Biochemist: A tryptophan sits on one helix of our target, a bacterial PIN domain-containing protein. What does a minibinder need in order to fit the surface around it?

The target is: MDIVSDASAFLAVALNEADREWVIEKTSGCGIISPEVLPYEIGNALIAVKRKGRLTDREVLWAFDVAQSIAVRLVSVKIHDALRIATRFNIYAYDAYYVECCLENRLPLMSLDERMCEVARKLGIKVVG

The starting binder is: RQMSFYEVAEREELVERLLRAHRGVPEEVVEARFLRDNRRLLEEYGIPDSVALWFFRPALRVR

Predicted complex (target, then binder):
């Protein structure tokens, strides 16, 4: 079974954050699909973590390589449809791309972002949890 | 090579076990020595140097 996952799940696993084990448990046996923006979101998040003093320069690059080693199928999404979601629910476009990816592929969402999950549920998307 | 979410944790556990054999080695030597001594196993499990170093970083005491 396939599941759409966002950067939060990848980071929890790669950085060994508190929710790593929950993510692993709930995605067991699942294939992972994500919008093509995923690696750019991971890079942005790693820089944010470094700017807070939680990673060194070398560790940013190492952590990115861990995240890049995780099996995922990257897909395009219909940007206009994603932007309709973003404007309707007043969320960032980057979050809307994951929600749109779920709709287009008829797949459940795995995310640690409560706002993204709330929007997904309102659109009838199953949220792993 | 690609890993599942579960395999990340599995590979990290493997690296942690290998690190126990390098206790007492000076920090500046440990990276190269660890990678050299475990090269065959890291290649067998498809663990690139940067990934192994991420898992190894707590023992290196480098941020």
């Amino acid at each position: 079974m396939d599941i759409v996952s966002d950067a939060s799940a990848f980071l929890a696993v790669a950085l060994n954050e508190a929710d790593r084990e929950w993510v692993i448990e709930k995605t067991s046996g699942c294939g992972i699909i994500s919008p093509e923006v995923l690696p750019y979101e991971i890079g942005n998040a790693l820089i944010a973590v470094k700017r807070k003093g939680r990673l060194t320069d070398r560790e940013v690059l190492w952590a990115f390589d861990v995240a890049q080693s995780i099996a995922v199928r990257l897909v395009s999404v219909k940007i206009h449809d994603a932007l309709r979601i973003a404007t309707r629910f007043n969320i960032y476009a980057y979050d809307a791309y994951y929600v749109e990816c779920c709709l287009e592929n008829r797949l459940p969402l795995m995310s640690l972002d409560e706002r993204m999950c709330e929007v997904a549920r309102k659109l009838g998307i199953k949220v792993v949890g | 090579r690609q890993m599942s979410f579960y395999e990340v944790a599995e590979r990290e556990e493997l690296v942690e076990r290998l690190l126990r054999a390098h206790r007492g080695v000076p920090e500046e030597v440990v990276e190269a020595r660890f990678l050299r001594d475990n090269r065959r196993l890291l290649e067998e499990y498809g663990i690139p140097d940067s990934v192994a170093l991420w898992f190894f970083r707590p023992a290196l005491r480098v941020r």

Structural biologist: We can compare each variant with the reference, the best design so far. All structures and effects on binding here come from computed models of the complex, with nothing measured.

Biochemist: The first trial changes binder arginine 1 to lysine and alanine 9 to glutamate. What happens?

Structural biologist: The pair is predicted to weaken binding. The positions lie in the opening loop and first helix, but neither this variant nor the start docks reliably, so contacts offer no explanation.

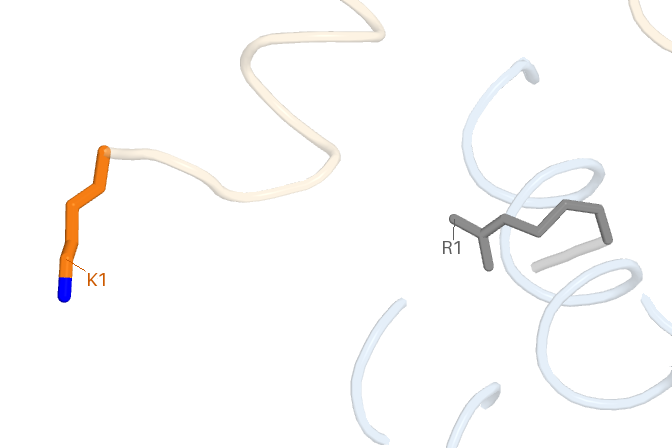
Arginine 1 to lysine, with the old binder laid onto the new pose: the old side chain is gray, the new orange, and target residues, blue elsewhere, are too distant to draw. Each close-up shows one of several predicted models, with close polar atoms joined by dashes; the text goes by what most predictions agree on, which may be fewer bonds.

Biochemist: And glutamate 31 to leucine with tryptophan 54 to arginine, in the second and third helices?

Structural biologist: Predicted binding is weaker again. The binder's placement remains uncertain, and I cannot separate the two substitutions.

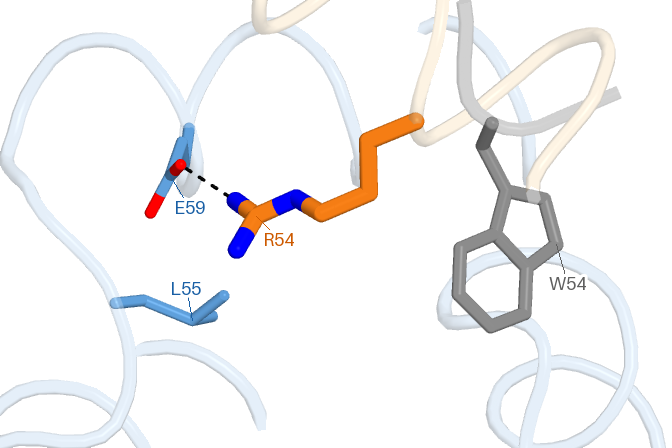
Tryptophan 54 to arginine near target Leu55 and Glu59, with the old binder laid onto the new pose.

Biochemist: What about phenylalanine 5 to asparagine, in the first helix?

Structural biologist: That is also expected to weaken binding. A large hydrophobic ring becomes a small polar amide, though there is no dependable pose to interpret.

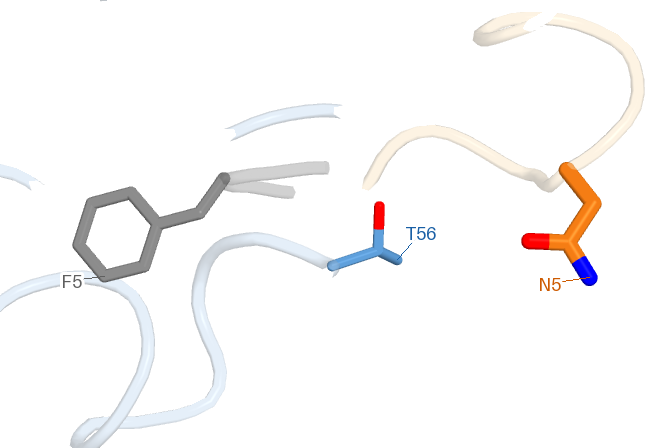
Phenylalanine 5 to asparagine near target Thr56, with the old binder laid onto the new pose.

Biochemist: Next is proline 58 to arginine, in the third helix.

Structural biologist: It is predicted to strengthen binding greatly and becomes the reference. The binder now adopts a credible pose, its Arg58 hydrogen-bonding to the backbone of target Leu15. Removing proline may also steady the helix.

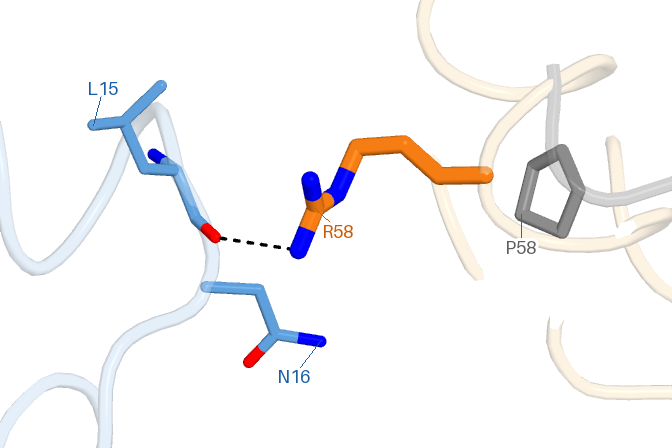
Proline 58 to arginine beside target Leu15 and Asn16.

Biochemist: How does tryptophan 54 to phenylalanine fare?

Structural biologist: Modelled binding weakens sharply. Binder Trp54 nestles among target Leu15, Leu55, Glu59, Trp62, Ala63 and Val66, and hydrogen-bonds to the Ala14 backbone. Phenylalanine's ring cannot donate that bond, which may matter, but the variant has no reliable pose to inspect.

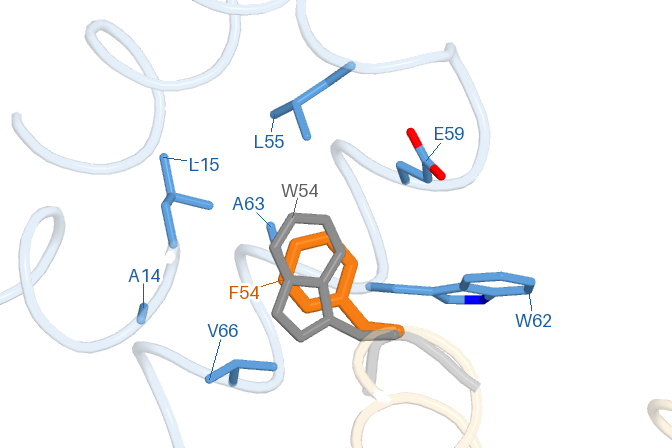
Tryptophan 54 to phenylalanine, with target residues including Ala14, Leu15 and Trp62.

Biochemist: Suppose tryptophan 54 to phenylalanine comes with valine 62 to arginine, farther along that helix?

Structural biologist: Together they are predicted to strengthen binding, and both are kept. Binder Phe54 retains tryptophan's packing partners without the hydrogen bond, and binder Phe55 gains contact with target Val66. Only binder Arg62 distinguishes this from the previous trial, so it makes the difference here. Yet it merely grazes target Asn16, where valine had no lasting contact, which hardly explains the reversal.

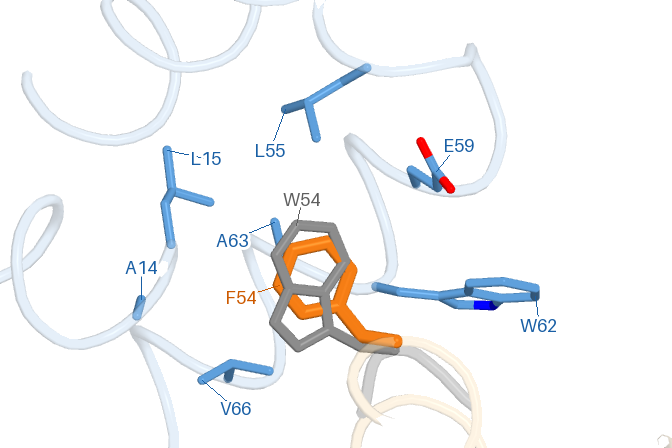
Tryptophan 54 to phenylalanine in the paired variant, with target residues including Ala14, Trp62 and Val66.

Biochemist: Staying on that helix, what of serine 50 to phenylalanine with phenylalanine 55 to serine?

Structural biologist: The prediction is much weaker binding. Binder Ser50 touches target Trp62 and hydrogen-bonds to Asp65; phenylalanine gives up both interactions and lies against Asp65, Val66 and Ser69. Binder Ser55 loses target Val66, and binder Val8 and Val51 lose packing too. New contacts elsewhere apparently cannot compensate, and either substitution could be responsible.

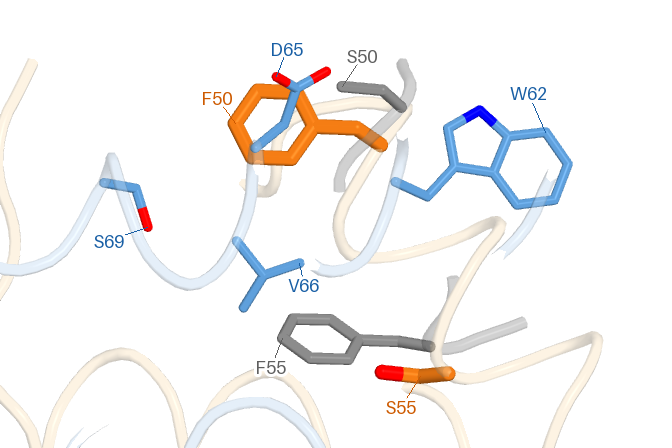
Serine 50 to phenylalanine and phenylalanine 55 to serine, with target Trp62, Asp65, Val66 and Ser69.

Biochemist: And serine 50 to glutamine alone?

Structural biologist: It is predicted to weaken binding. Glutamine still touches target Trp62 and Asp65, but the hydrogen bond disappears. I infer that serine's short hydroxyl suits the spacing to that carboxylate better than either larger replacement.

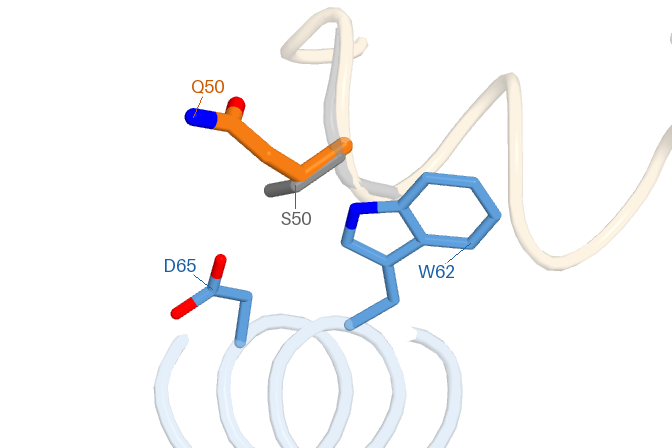
Serine 50 to glutamine beside target Trp62 and Asp65.

Biochemist: What does phenylalanine 5 to isoleucine do?

Structural biologist: Binding weakens in the model. Binder Phe5 occupies a hydrophobic pocket formed by target Phe10, Val13, Val23, Thr27, Ile32 and Ile70. Isoleucine picks up Ile24 but loses Phe10 and Val23, suggesting that it cannot reach as deeply.

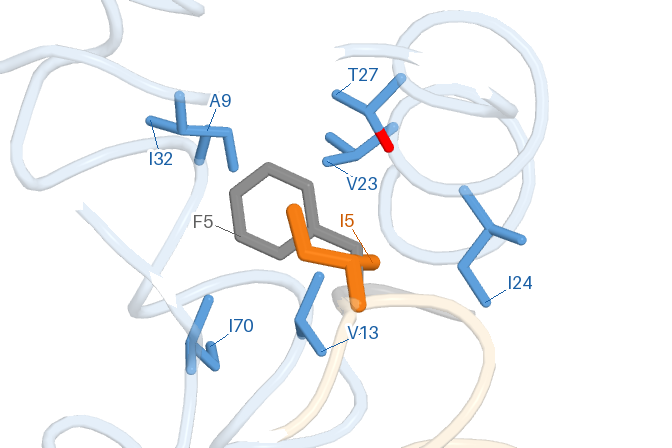
Phenylalanine 5 to isoleucine among target residues including Val13, Val23, Ile24 and Ile70.

Biochemist: Next door, how about tyrosine 6 to arginine?

Structural biologist: This is predicted to strengthen binding and joins the reference. Both side chains rest on target Ile24, so the contacts show no clear cause. A positive charge might suit nearby target Glu25, although no salt bridge appears.

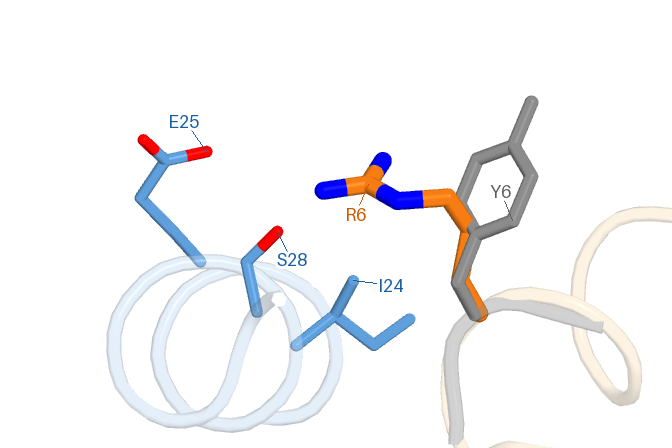
Tyrosine 6 to arginine near target Ile24, Glu25 and Ser28.

Biochemist: What follows from binder arginine 58 to glutamate?

Structural biologist: Weaker binding is expected. The hydrogen bond to the target's Leu15 backbone goes, leaving glancing contact with target Leu15 and Arg54. A carboxylate cannot donate to a backbone carbonyl, which plausibly explains the loss.

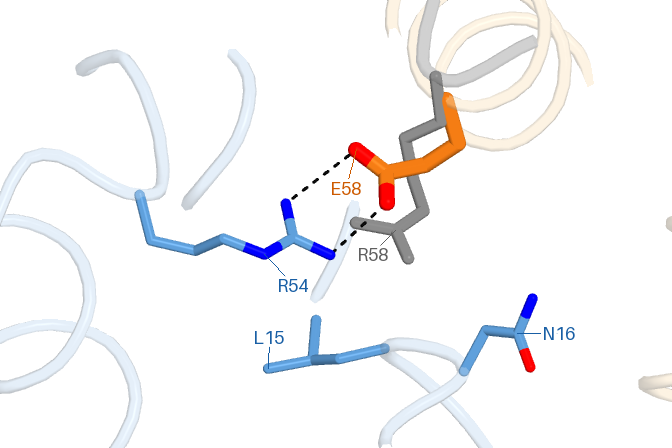
Arginine 58 to glutamate near target Leu15, Asn16 and Arg54.

Biochemist: And arginine 58 to leucine?

Structural biologist: That is predicted to weaken binding greatly. Leucine also lacks the hydrogen bond and only brushes target Ala14, Leu15 and Asn16. A new bond from binder Glu12 to target Asn16 seems insufficient compensation.

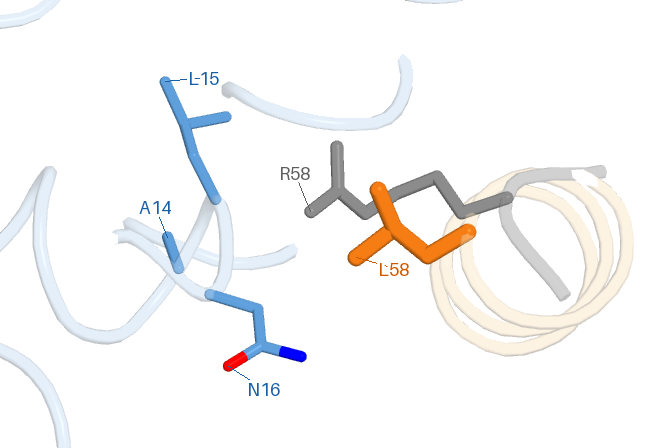
Arginine 58 to leucine near target Ala14, Leu15 and Asn16.

Biochemist: What about arginine 58 to tyrosine?

Structural biologist: Predicted binding is essentially unchanged, so arginine stays. Tyrosine preserves the bond to the target's Leu15 backbone and leans on target Leu15 and Leu55. Taken together, the variants suggest that a long hydrogen-bond donor matters more here than positive charge.

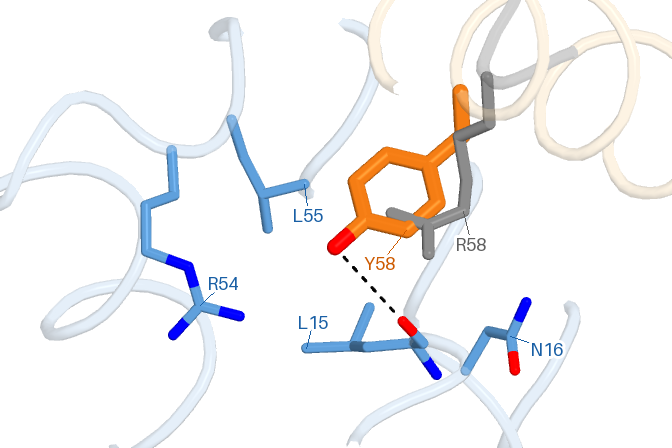
Arginine 58 to tyrosine with target Leu15, Asn16, Arg54 and Leu55.

Biochemist: The next trial pairs glutamine 2 to threonine with arginine 57 to histidine.

Structural biologist: Modelled binding holds about level, and neither is kept. Binder Thr2 touches target Ala71 just as glutamine does. In the third helix, binder His57 meets target Trp62 and removes a close approach of like charges with target Arg58, but binder Glu31 loses its salt bridge to that same arginine. Those effects may cancel.

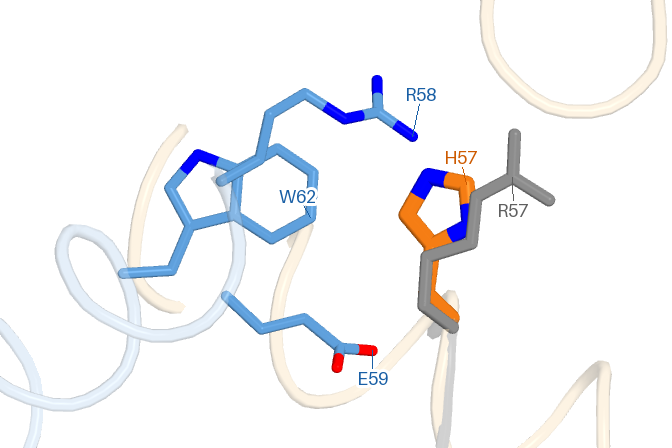
Arginine 57 to histidine beside target Arg58, Glu59 and Trp62.

Biochemist: How does phenylalanine 5 to leucine compare with the reference?

Structural biologist: It is expected to weaken binding markedly. Leucine keeps target Val13, Thr27, Ile32 and Ile70 but, like isoleucine, misses Phe10 and Val23. Hydrophobicity alone seems inadequate without the ring's reach and shape.

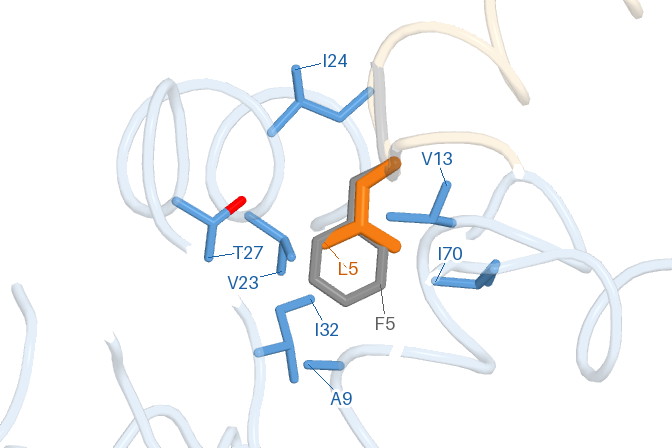
Phenylalanine 5 to leucine among target residues including Val13, Val23, Ile32 and Ile70.

Biochemist: Then methionine 3 to phenylalanine with leucine 19 to alanine?

Structural biologist: The pair strengthens predicted binding and is carried forward. In the binder's opening loop, Phe3 keeps methionine's backbone-to-backbone hydrogen bonds with target Ser69 and Ala71, and adds packing against Ser69. Binder position 19, in the first helix, has no persistent target contact before or after. The added packing may help, but neither substitution is tested alone.

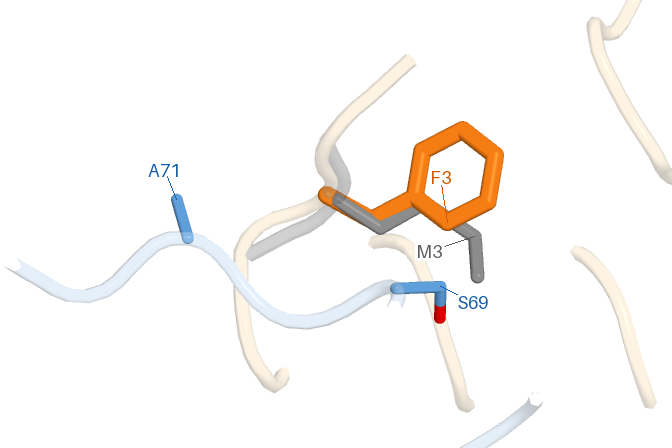
Methionine 3 to phenylalanine beside target Ser69 and Ala71.

Biochemist: What happens with arginine 6 to phenylalanine and alanine 9 to glutamate?

Structural biologist: Computed binding weakens severely. In the reference, binder Arg6 rests on target Ile24 and binder Ala9 on target Arg20; the variant can no longer be placed with confidence. Glutamate might crowd a spot suited to alanine, but both trials containing it include another substitution.

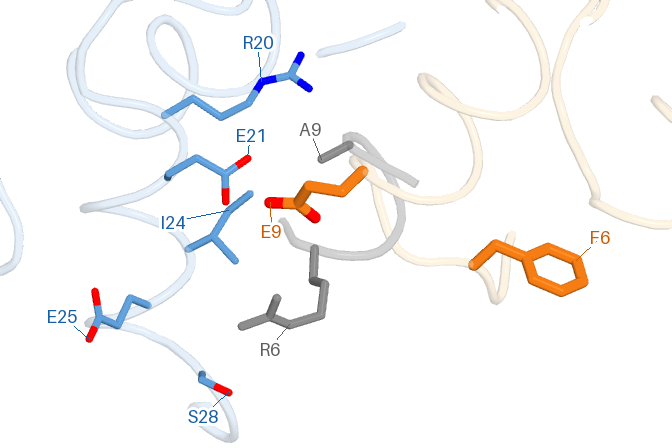
Arginine 6 to phenylalanine and alanine 9 to glutamate, laid onto the reference pose near target residues including Arg20, Glu21 and Ile24.

Biochemist: And phenylalanine 54 to tyrosine?

Structural biologist: It is predicted to weaken binding. The ring loses target Leu15 while keeping its other partners. Perhaps the added hydroxyl shifts it within this largely hydrophobic pocket; size alone is an unlikely cause, since tryptophan fits.

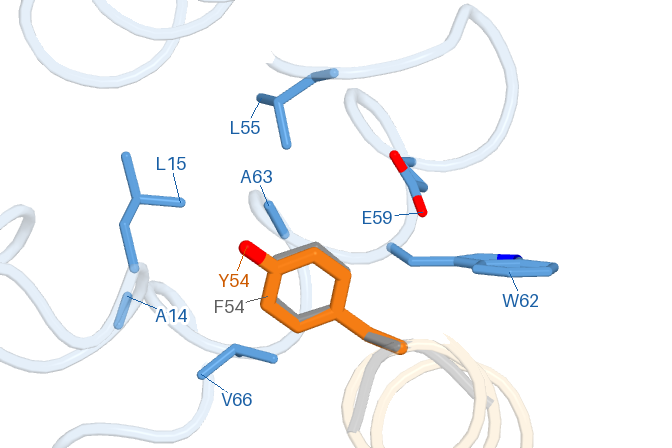
Phenylalanine 54 to tyrosine among target residues including Leu15, Leu55, Trp62 and Val66.

Biochemist: Which design comes out best overall?

Structural biologist: The one carrying Phe3, Arg6, Ala19, Phe54, Arg58 and Arg62, which is predicted to bind far more strongly than the start and has a confidently modelled interface.

Its sequence is: RQFSFREVAEREELVERLARAHRGVPEEVVEARFLRDNRRLLEEYGIPDSVALFFFRRALRRR

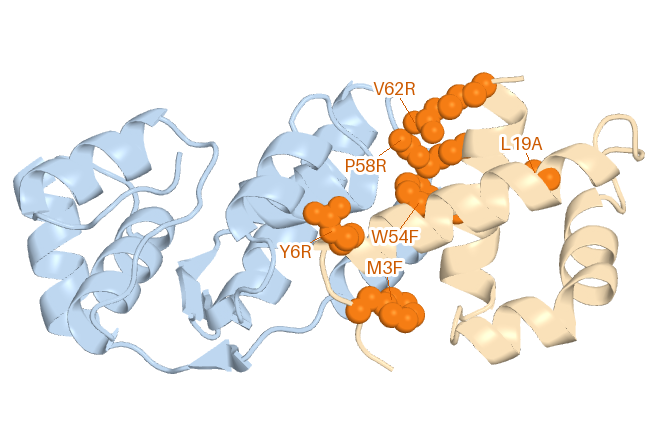
The whole final complex, with the target pale blue, the binder pale orange and side chains differing from the start as orange spheres.

Biochemist: So what does this target want from a binder?

Structural biologist: The predictions favor two aromatic anchors: binder Phe5 reaching target Phe10 and Val23, and binder Phe54 between target Leu15 and Trp62, though Phe54 beats tryptophan only when accompanied by binder Arg62. They also favor two hydrogen-bond donors, a short serine at binder position 50 for target Asp65, and a long arginine or tyrosine at 58 for the target's Leu15 backbone.

Around these, the preferred binder has arginine at 6, pairs its Phe3 backbone with target Ser69 and Ala71, and covers target Val66 with Val51 and Phe55. Its Glu12, Glu31 and Arg61 form salt bridges with target Arg20, Arg58 and Glu59, respectively. The models disfavor smaller side chains at binder position 5, glutamine at 50, tyrosine at 54, and replacements at 58 that cannot donate a hydrogen bond.